The target is EIIAB-Man, or possibly one domain of it: MKINLVRIDDRLIHGQVATVWSKEANAQRIIICSDEVAKDQIRKTLLLQVGPPGVKVSVVDVAKAVRVYNNPKYEKDTVFFLYTCPQDVLRMAEAGVPIKSVNIGGMAFKTGKTQITKAVSVDESDIAAFKKLHEMGIELEIRPVATDKKVDLMSKIEGIEG

The starting design is an 89-residue minibinder: MKPSLETVIEIMKQFVKAYEEAKKNKKSPYQVYKSFKQRAKESGGETSDPNAEYFELFESIFRRKGDPKSLMKLIKKLEKIYEEQKEED

Predicted complex (target, then binder):
């Protein structure tokens, strides 16, 4: 598979993803990769129906996503990988999937998280995963809207655990 | 605590039926859509509620497809999933 976009957005497929980000990715497939969402059969069933025209949507856990990435049947397919959290991205990268850059589009504030931008809030587990991704040489850039200027995520989390 | 998924499915059913009636009578579906949004808000309440996510996703599907037959088919599939989960409890 050719990876055209990797994005973290805890709302997954919503209006902007369906209209702007899917066009920016220019991918044949959106693969929603989340252990949590893959177990929620109602949410999964609905998500399979919200994709933009002409784009195949799949919902899989991380282990399955790695198998699909490595399957020769899909070797020439172009893909937009969509995640709800950095921990699942990290597991994907640690399994050998060659992720070079991650767009962080949205991680909603919840009790116990620290807001680092208007659109992004993180806890200790999120930060640990981001630091490991950074150590692997993976770009981490914040852009809720595709026309926004890239903001380096690491510059926003520096010193929070330190 | 699990929100009433049965209520969510029923609201979706009532919306599709009302929408189908509006189309058959050549009425604007805008008021049916507004009523659905109001009922969804009253039932789900908060944006962090899992049921609120189900309503948002269903609304997105409706806005793209709008075909009552296809929407009822989707609702029946959701209903089957709900009944299977209830039996596991």
């Amino acid at each position: 598979m050719k990876i055209n976009l990797v994005r973290i957005d805890d709302r997954l497929i919503h209006g902007q993803v369906a209209t702007v980000w899917s066009k920016e990715a220019n991918a044949q497939r959106i693969i929603i990769c989340s252990d949590e969402v893959a177990k929620d059969q109602i949410r999964k069933t609905l998500l399979l129906q919200v994709g933009p025209p002409g784009v195949k949507v799949s919902v899989v856990d991380v282990a399955k996503a790695v198998r699909v990435y490595n399957n020769p049947k899909y070797e020439k397919d172009t893909v937009f990988f969509l995640y709800t959290c950095p921990q699942d991205v990290l597991r994907m990268a640690e399994a050998g999937v060659p992720i070079k850059s991650v767009n962080i589009g949205g991680m909603a504030f919840k009790t116990g998280k620290t807001q680092i931008t208007k659109a992004v809030s993180v806890d200790e587990s999120d930060i640990a995963a981001f630091k490991k991704l950074h150590e692997m040489g993976i770009e981490l850039e914040i852009r809720p809207v595709a026309t926004d200027k890239k903001v380096d995520l690491m510059s926003k989390i520096e010193g929070i655990e330190g | 605590m699990k929100p009433s998924l049965e209520t969510v499915i029923e609201i979706m059913k009532q919306f599709v039926k009302a929408y189908e009636e509006a189309k058959k009578n050549k009425k604007s579906p805008y008021q049916v859509y507004k009523s659905f949004k109001q009922r969804a808000k009253e039932s789900g309440g908060e944006t962090s509620d899992p049921n609120a996510e189900y309503f948002e996703l269903f609304e997105s599907i409706f806005r793209r497809k709008g075909d009552p037959k296809s929407l009822m088919k989707l609702i029946k599939k959701l209903e089957k999933i709900y009944e299977e989960q209830k039996e596991e409890d």

The site centres on a mostly helical stretch of the target, where greasy Ile42, Leu46, Leu47 and Val50 lie among polar Asp40, Arg43 and Gln49. The binder meets it mainly with helices 3 and 4. All structures and binding effects here are computed predictions, not experimental measurements. The best design so far, initially the starting one, is the template for each variant.

## Two rings and a proline

What happens on changing glutamate 53 to tyrosine, isoleucine 81 to phenylalanine and tyrosine 82 to proline? Glu53 forms a salt bridge with target Arg43, Ile81 rests against target Gln41 and Ile42, and Tyr82 has no steady contact.

Predicted binding is greatly reduced, and no reliable complex emerges. Proline may disrupt helix 4, though any of the three could be responsible.

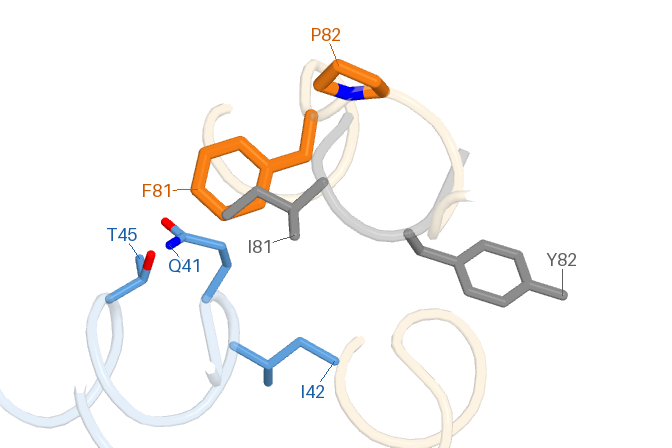
Isoleucine 81 to phenylalanine and tyrosine 82 to proline (old side chains gray, new orange), near target Gln41, Ile42 and Thr45 (blue). These views use one predicted model apiece and draw its polar contacts as dashes; some don't hold up in repeat predictions, and the text doesn't count them.

## Aspartate at 54

How about tyrosine 54 to aspartate, isoleucine 61 to phenylalanine and lysine 77 to histidine? On the target, Tyr54 hydrogen-bonds to Asp40 and lies against Ile42, Arg43 and Leu46; Ile61 meets Leu46, Gln49 and Val50; Lys77 meets Thr45.

The predicted loss is large, leaving the binder's placement uncertain. Asp54 would plausibly sacrifice packing while repelling target Asp40.

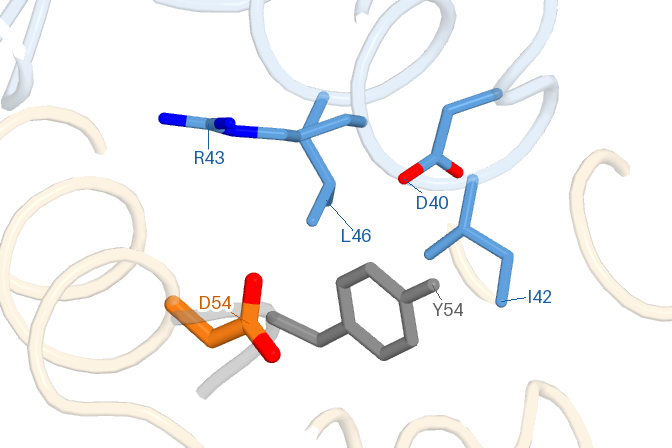
Tyrosine 54 to aspartate, with target Asp40, Ile42, Arg43 and Leu46.

## Lysine at 54

What if we change tyrosine 54 to lysine, glutamate 53 to glutamine and glutamine 85 to tyrosine? The first two hold target Asp40 and Arg43, respectively, while Gln85 grazes target Gln41.

Predicted binding is essentially unchanged, so the template stays. Lys54 forms a salt bridge with target Asp40 and keeps the tyrosine's packing partners. Gln53 hydrogen-bonds to target Arg43 and the Asp10 backbone, and Tyr85 makes no lasting contact. The new polar links seem to substitute for the old.

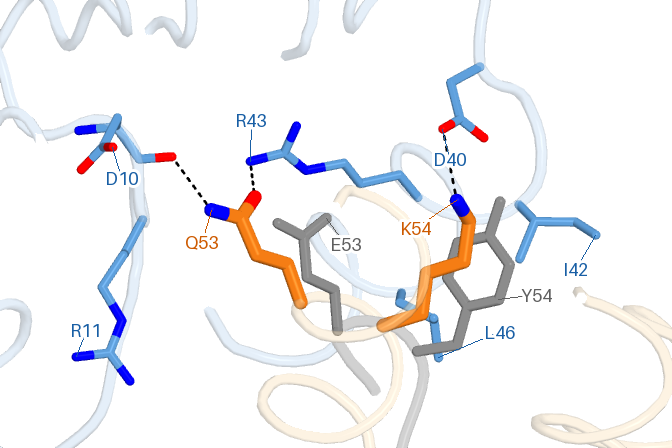
Tyrosine 54 to lysine and glutamate 53 to glutamine, with target Asp10, Asp40 and Arg43.

## Phenylalanine at 9

Does isoleucine 9 to phenylalanine matter, given that Ile9, in helix 1, has no steady target contact?

Predicted binding is improved, and this becomes the template. Phe9 just reaches target Ile42, while binder Leu5 loses its contact there. So light a touch hardly explains the gain; the ring might also help pack the binder's helices.

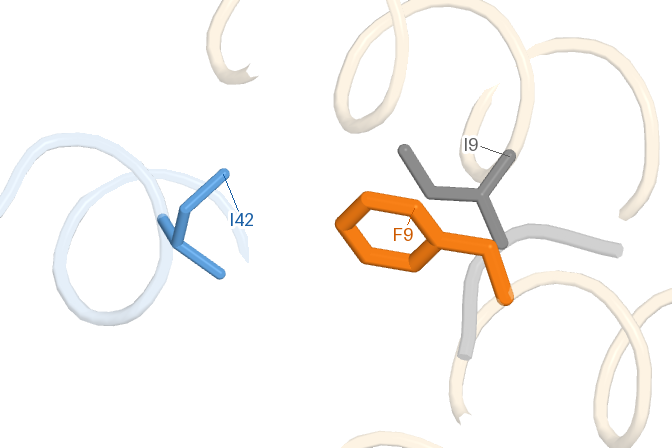
Isoleucine 9 to phenylalanine, beside target Ile42.

## Three smaller side chains

What comes of phenylalanine 9 to leucine, leucine 57 to alanine and lysine 77 to glutamate? Phe9 brushes target Ile42, Leu57 sits against target Leu46, Leu47 and Val50, and Lys77 against target Thr45.

The variant is far inferior by the score. Ala57 retains only target Leu46, Leu9 loses its contact and Glu77 barely reaches target Thr45. Thinner hydrophobic packing is a likely cause.

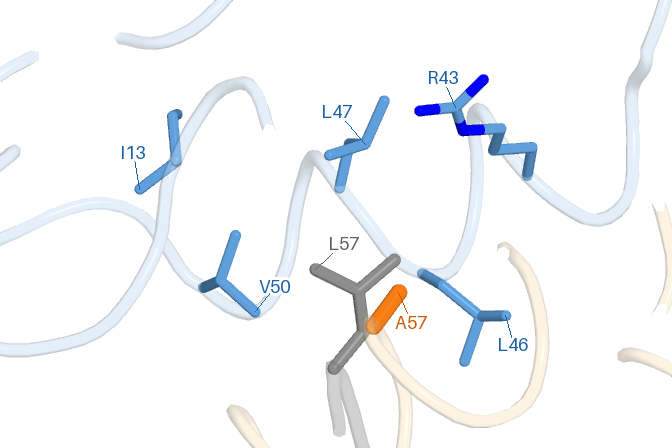
Leucine 57 to alanine, with target Leu46, Leu47 and Val50.

## Neighbours at 60 and 61

How do serine 60 to aspartate, isoleucine 61 to alanine and tyrosine 82 to methionine fare? Ser60 and Tyr82 skim target Val50 and Ile42, respectively, while Ile61 presses on target Leu46, Gln49 and Val50.

They bring a predicted gain, and all three enter the template. Asp60 hydrogen-bonds to the backbone of target Gly15 and packs against Val50. Ala61 makes only light contact and Met82 nothing steady, while Phe9 settles onto target Ile42 and Tyr54 onto Asp40. The smaller residue at 61 may let the new hydrogen bond form, but no mutation is isolated.

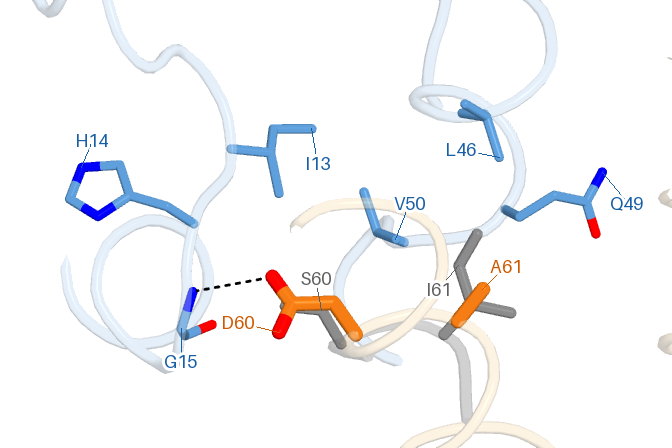
Isoleucine 61 to alanine and serine 60 to aspartate, with target Gly15, Leu46, Gln49 and Val50.

## Around target Ile42

What about tyrosine 54 to aspartate, leucine 78 to phenylalanine and isoleucine 81 to alanine? All three original residues touch target Ile42, and Leu78 also covers Thr45 and Leu46.

Predicted binding is sharply reduced, with no dependable pose. Asp54 again accompanies a loss, although reshaping three sides of one hydrophobic patch could be enough.

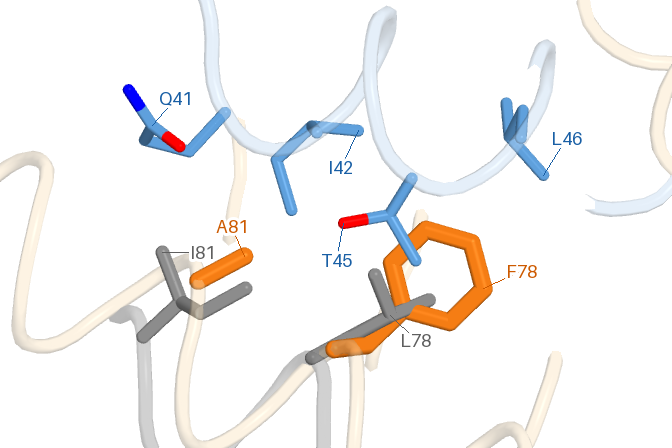
Leucine 78 to phenylalanine and isoleucine 81 to alanine, with target Gln41, Ile42, Thr45 and Leu46.

## Reversing a charge

What follows from leucine 5 to isoleucine, glutamate 53 to lysine and aspartate 60 to alanine? Leu5 now has no stable contact, Glu53 pairs with target Arg43, and Asp60 bonds to target Gly15.

The result is a predicted loss. Ile5 grazes target Ile42. Lys53 bridges to target Asp40 but sits near positive Arg43, and Ala60 gives up the backbone bond. Either the repulsion or the missing bond could account for it.

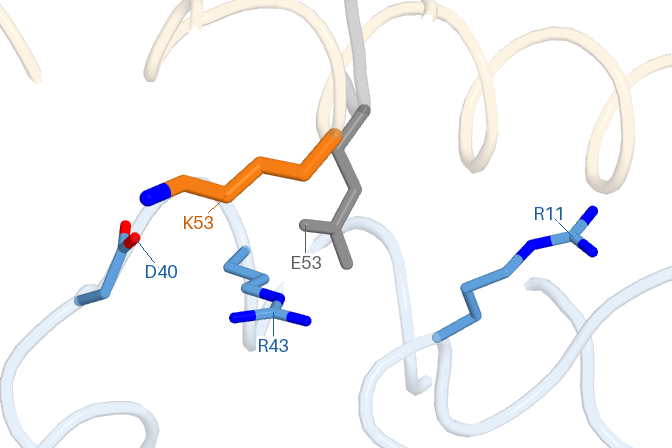
Glutamate 53 to lysine, with target Arg11, Asp40 and Arg43.

## Tyrosine at 5

What does leucine 5 to tyrosine do alone, at a position without a steady target partner?

This variant is much inferior by the score, even though Tyr5 packs against target Ile42. The contacts do not explain the drop, and show that an added contact need not help.

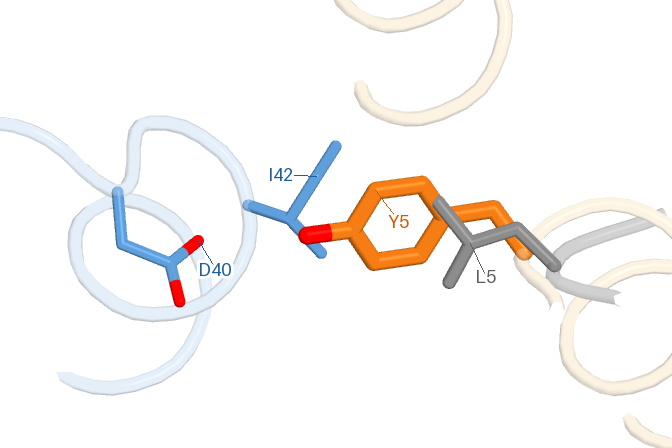
Leucine 5 to tyrosine, near target Asp40 and Ile42.

## Exchanging leucines

How does the interface take leucine 57 to tyrosine, lysine 65 to leucine and leucine 78 to phenylalanine? Both leucines contact target Leu46, and Lys65 hydrogen-bonds to target Gln49.

A large predicted loss follows, without a credible complex. The two rings may crowd target Leu46, and Leu65 cannot supply the lysine's hydrogen bond.

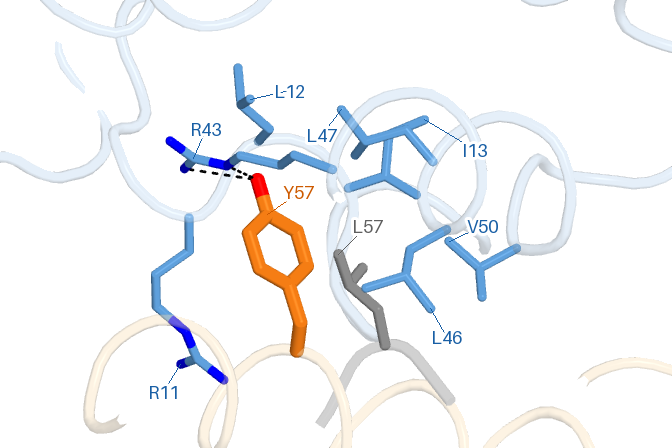
Leucine 57 to tyrosine, with target Leu46, Leu47 and Val50.

## Slightly larger relatives

What of phenylalanine 9 to tyrosine, aspartate 60 to glutamate and leucine 78 to phenylalanine? Phe9 and Leu78 share target Ile42, and Asp60 holds the target's Gly15 backbone.

Predicted binding is heavily reduced, and the pose is unresolved. Every variant with Phe78 has lost its pose, suggesting limited room there, though it never appears alone.

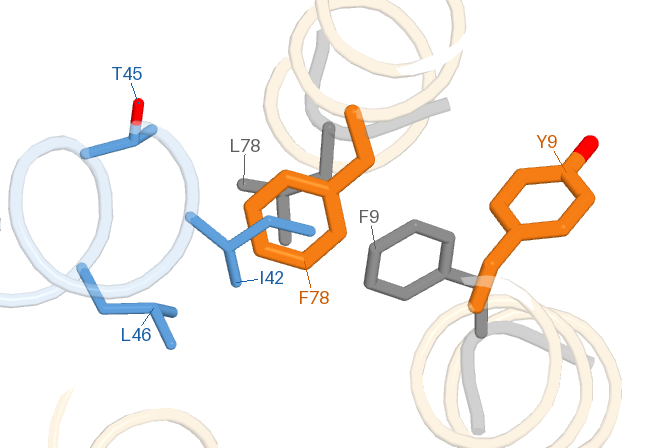
Leucine 78 to phenylalanine and phenylalanine 9 to tyrosine, with target Ile42, Thr45 and Leu46.

## Arginine at 56

Where do phenylalanine 9 to tyrosine, glutamate 56 to arginine and alanine 61 to leucine lead? On the target, Phe9 meets Ile42, Glu56 forms a salt bridge with Arg11, and Ala61 brushes Gln49 and Val50.

They give a steep predicted loss and no trustworthy placement. Arg56 would face another positive charge, and Leu61 may be too bulky beside binder Asp60.

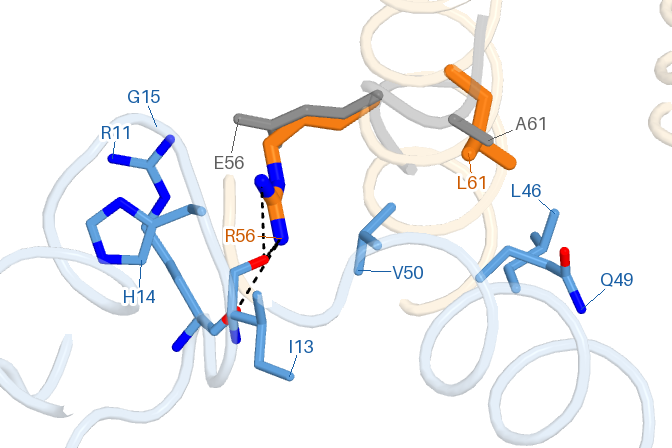
Glutamate 56 to arginine and alanine 61 to leucine, with target Arg11, Gln49 and Val50.

## Moving charges

What about glutamate 53 to alanine, alanine 61 to arginine and leucine 74 to glutamate? Glu53 pairs with target Arg43, while Ala61 skims target Gln49 and Leu74 packs against it.

The variant is far inferior by the score, with no convincing pose. Ala53 probably offers target Arg43 little surface, and the new charges may suit their formerly nonpolar positions poorly.

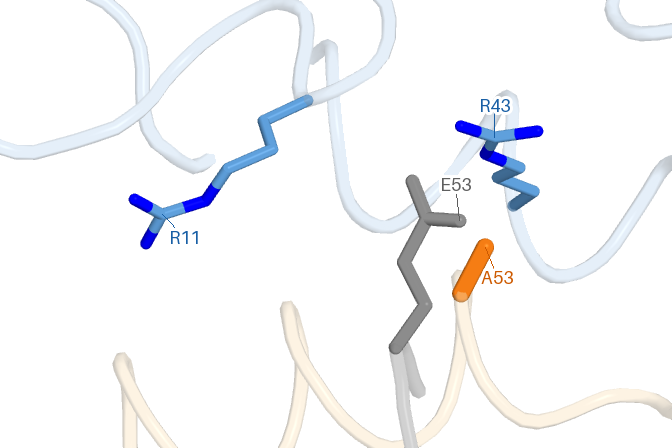
Glutamate 53 to alanine, with target Arg11 and Arg43.

## Isoleucine at 53

How do glutamate 53 to isoleucine, arginine 64 to lysine and lysine 77 to asparagine compare? Glu53 bridges to target Arg43, Arg64 hydrogen-bonds to the target's Val50 backbone, and Lys77 lies on target Thr45.

Predicted binding is improved, making this the template. Ile53 packs on target Arg43, Lys64 packs on Val50 without the hydrogen bond, and Asn77 barely meets Thr45. Isoleucine may suit arginine's hydrocarbon stem, but the contacts alone do not explain the gain.

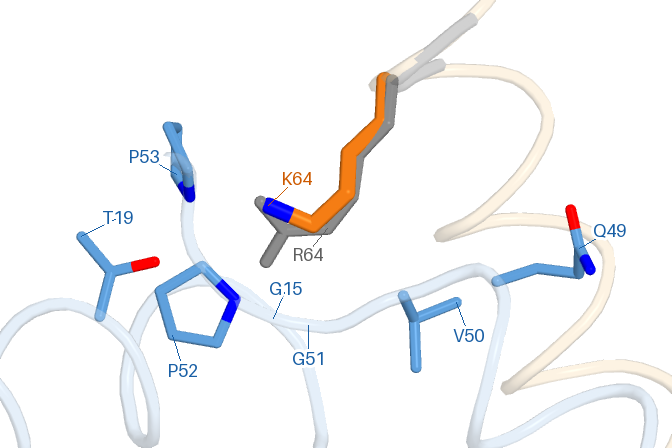
Arginine 64 to lysine, with target Gln49, Val50 and Gly51.

## A shorter acid

Does glutamate 56 to aspartate make a difference, given the glutamate's salt bridge with target Arg11?

Predicted binding is about the same, and the template keeps Glu56. Asp56 only grazes target Arg11, while Lys64 gains a hydrogen bond to the target's Gly51 backbone. Either these changes offset each other or the bridge contributes little.

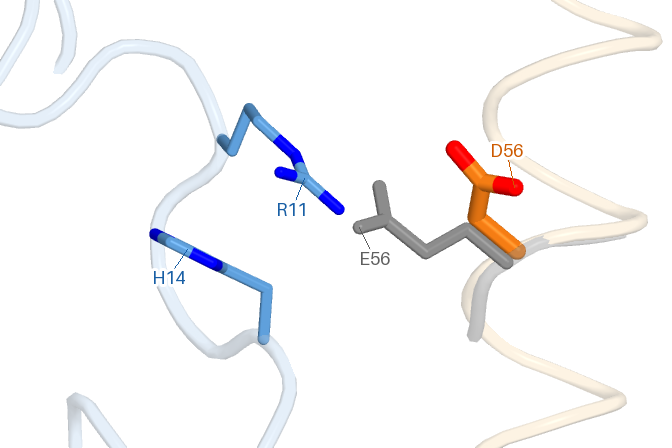
Glutamate 56 to aspartate, with target Arg11 and His14.

## Along helix 3

What results from glutamate 56 to valine, alanine 61 to serine and lysine 64 to tyrosine? Glu56 pairs with target Arg11, Ala61 lightly touches target Gln49 and Val50, and Lys64 rests on Val50.

The predicted loss is large. Val56 loses the bridge, Ser61 keeps the light contacts, and Tyr64 hydrogen-bonds to the target's Val50 backbone. Since Asp56 also lacked the bridge, lost negative charge or a less stable helix seems a likelier cause.

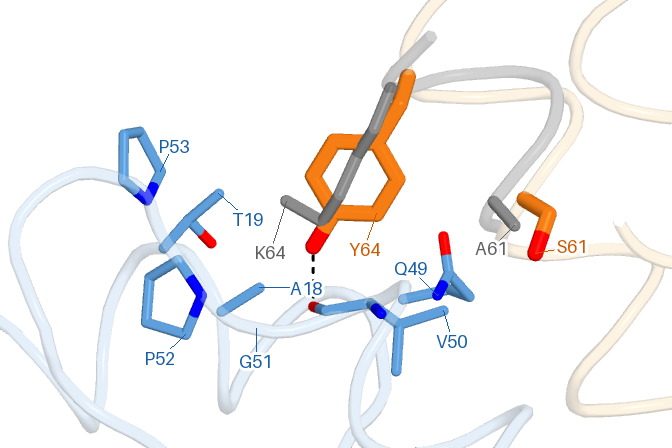
Lysine 64 to tyrosine and alanine 61 to serine, with target Gln49, Val50 and Gly51.

## More hydrophobic surface

What happens with leucine 5 to phenylalanine, aspartate 60 to isoleucine and isoleucine 81 to tyrosine? Leu5 has no steady contact, Asp60 bonds to target Gly15, and Ile81 covers target Gln41, Ile42 and Thr45.

Predicted binding is strongly reduced. Phe5 reaches target Ile42 as Tyr81 leaves it. Ile60 packs on target His14 and Val50 without the backbone bond, while Lys64 gains one to target Gly51. That lost bond and a ring at 5 both echo earlier losses, so either may contribute.

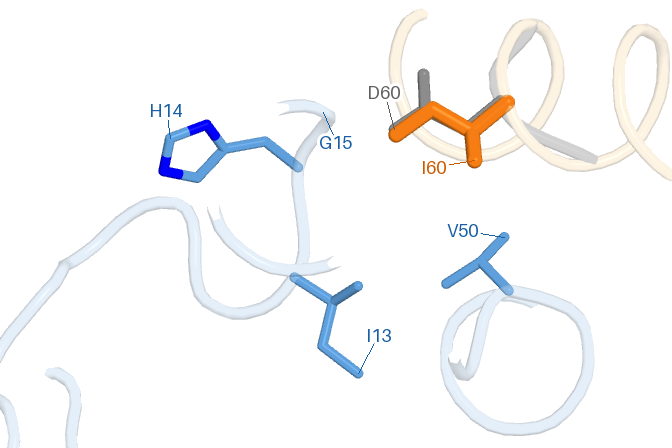
Aspartate 60 to isoleucine, with target His14, Gly15 and Val50.

## What this target wants

The best design carries Phe9, Ile53, Asp60, Ala61, Lys64, Asn77 and Met82. It is far superior to the start by the score, with a confidently predicted interface.

Its sequence is: MKPSLETVFEIMKQFVKAYEEAKKNKKSPYQVYKSFKQRAKESGGETSDPNAIYFELFEDAFRKKGDPKSLMKLIKNLEKIMEEQKEED

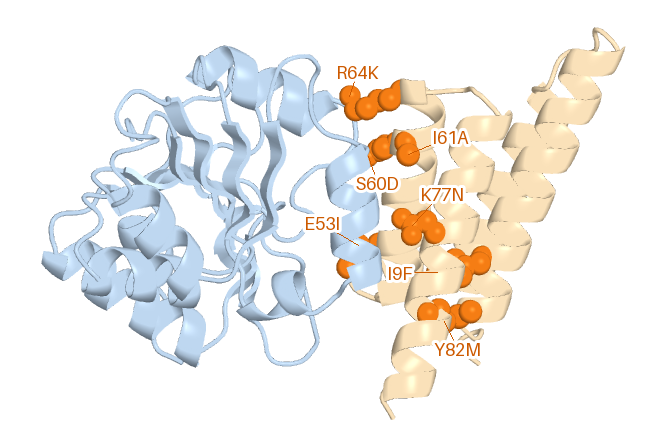
The final complex, with the target pale blue, the binder pale orange and side chains that differ from the start as orange spheres.

The predictions favor a close hydrophobic fit over target Ile42, Leu46 and Leu47, supplied by binder Phe9, Leu57, Leu78 and Ile81. Binder position 54 suits a long side chain that both packs and bonds to target Asp40, as tyrosine and lysine do. Position 53 needs no salt bridge and can simply pack against target Arg43.

Around that core, they favor binder Asp60 at the target's Gly15 backbone with a small alanine at 61, an acid at 56 near target Arg11, Lys64 on target Val50, and Lys65 and Leu74 at target Gln49.

They disfavor rings at binder positions 5, 57, 78 and 81, aspartate at 54, and positive charges facing the target's arginines. Of these, only Tyr5 was tried alone, so the rest are inferences from combined mutations.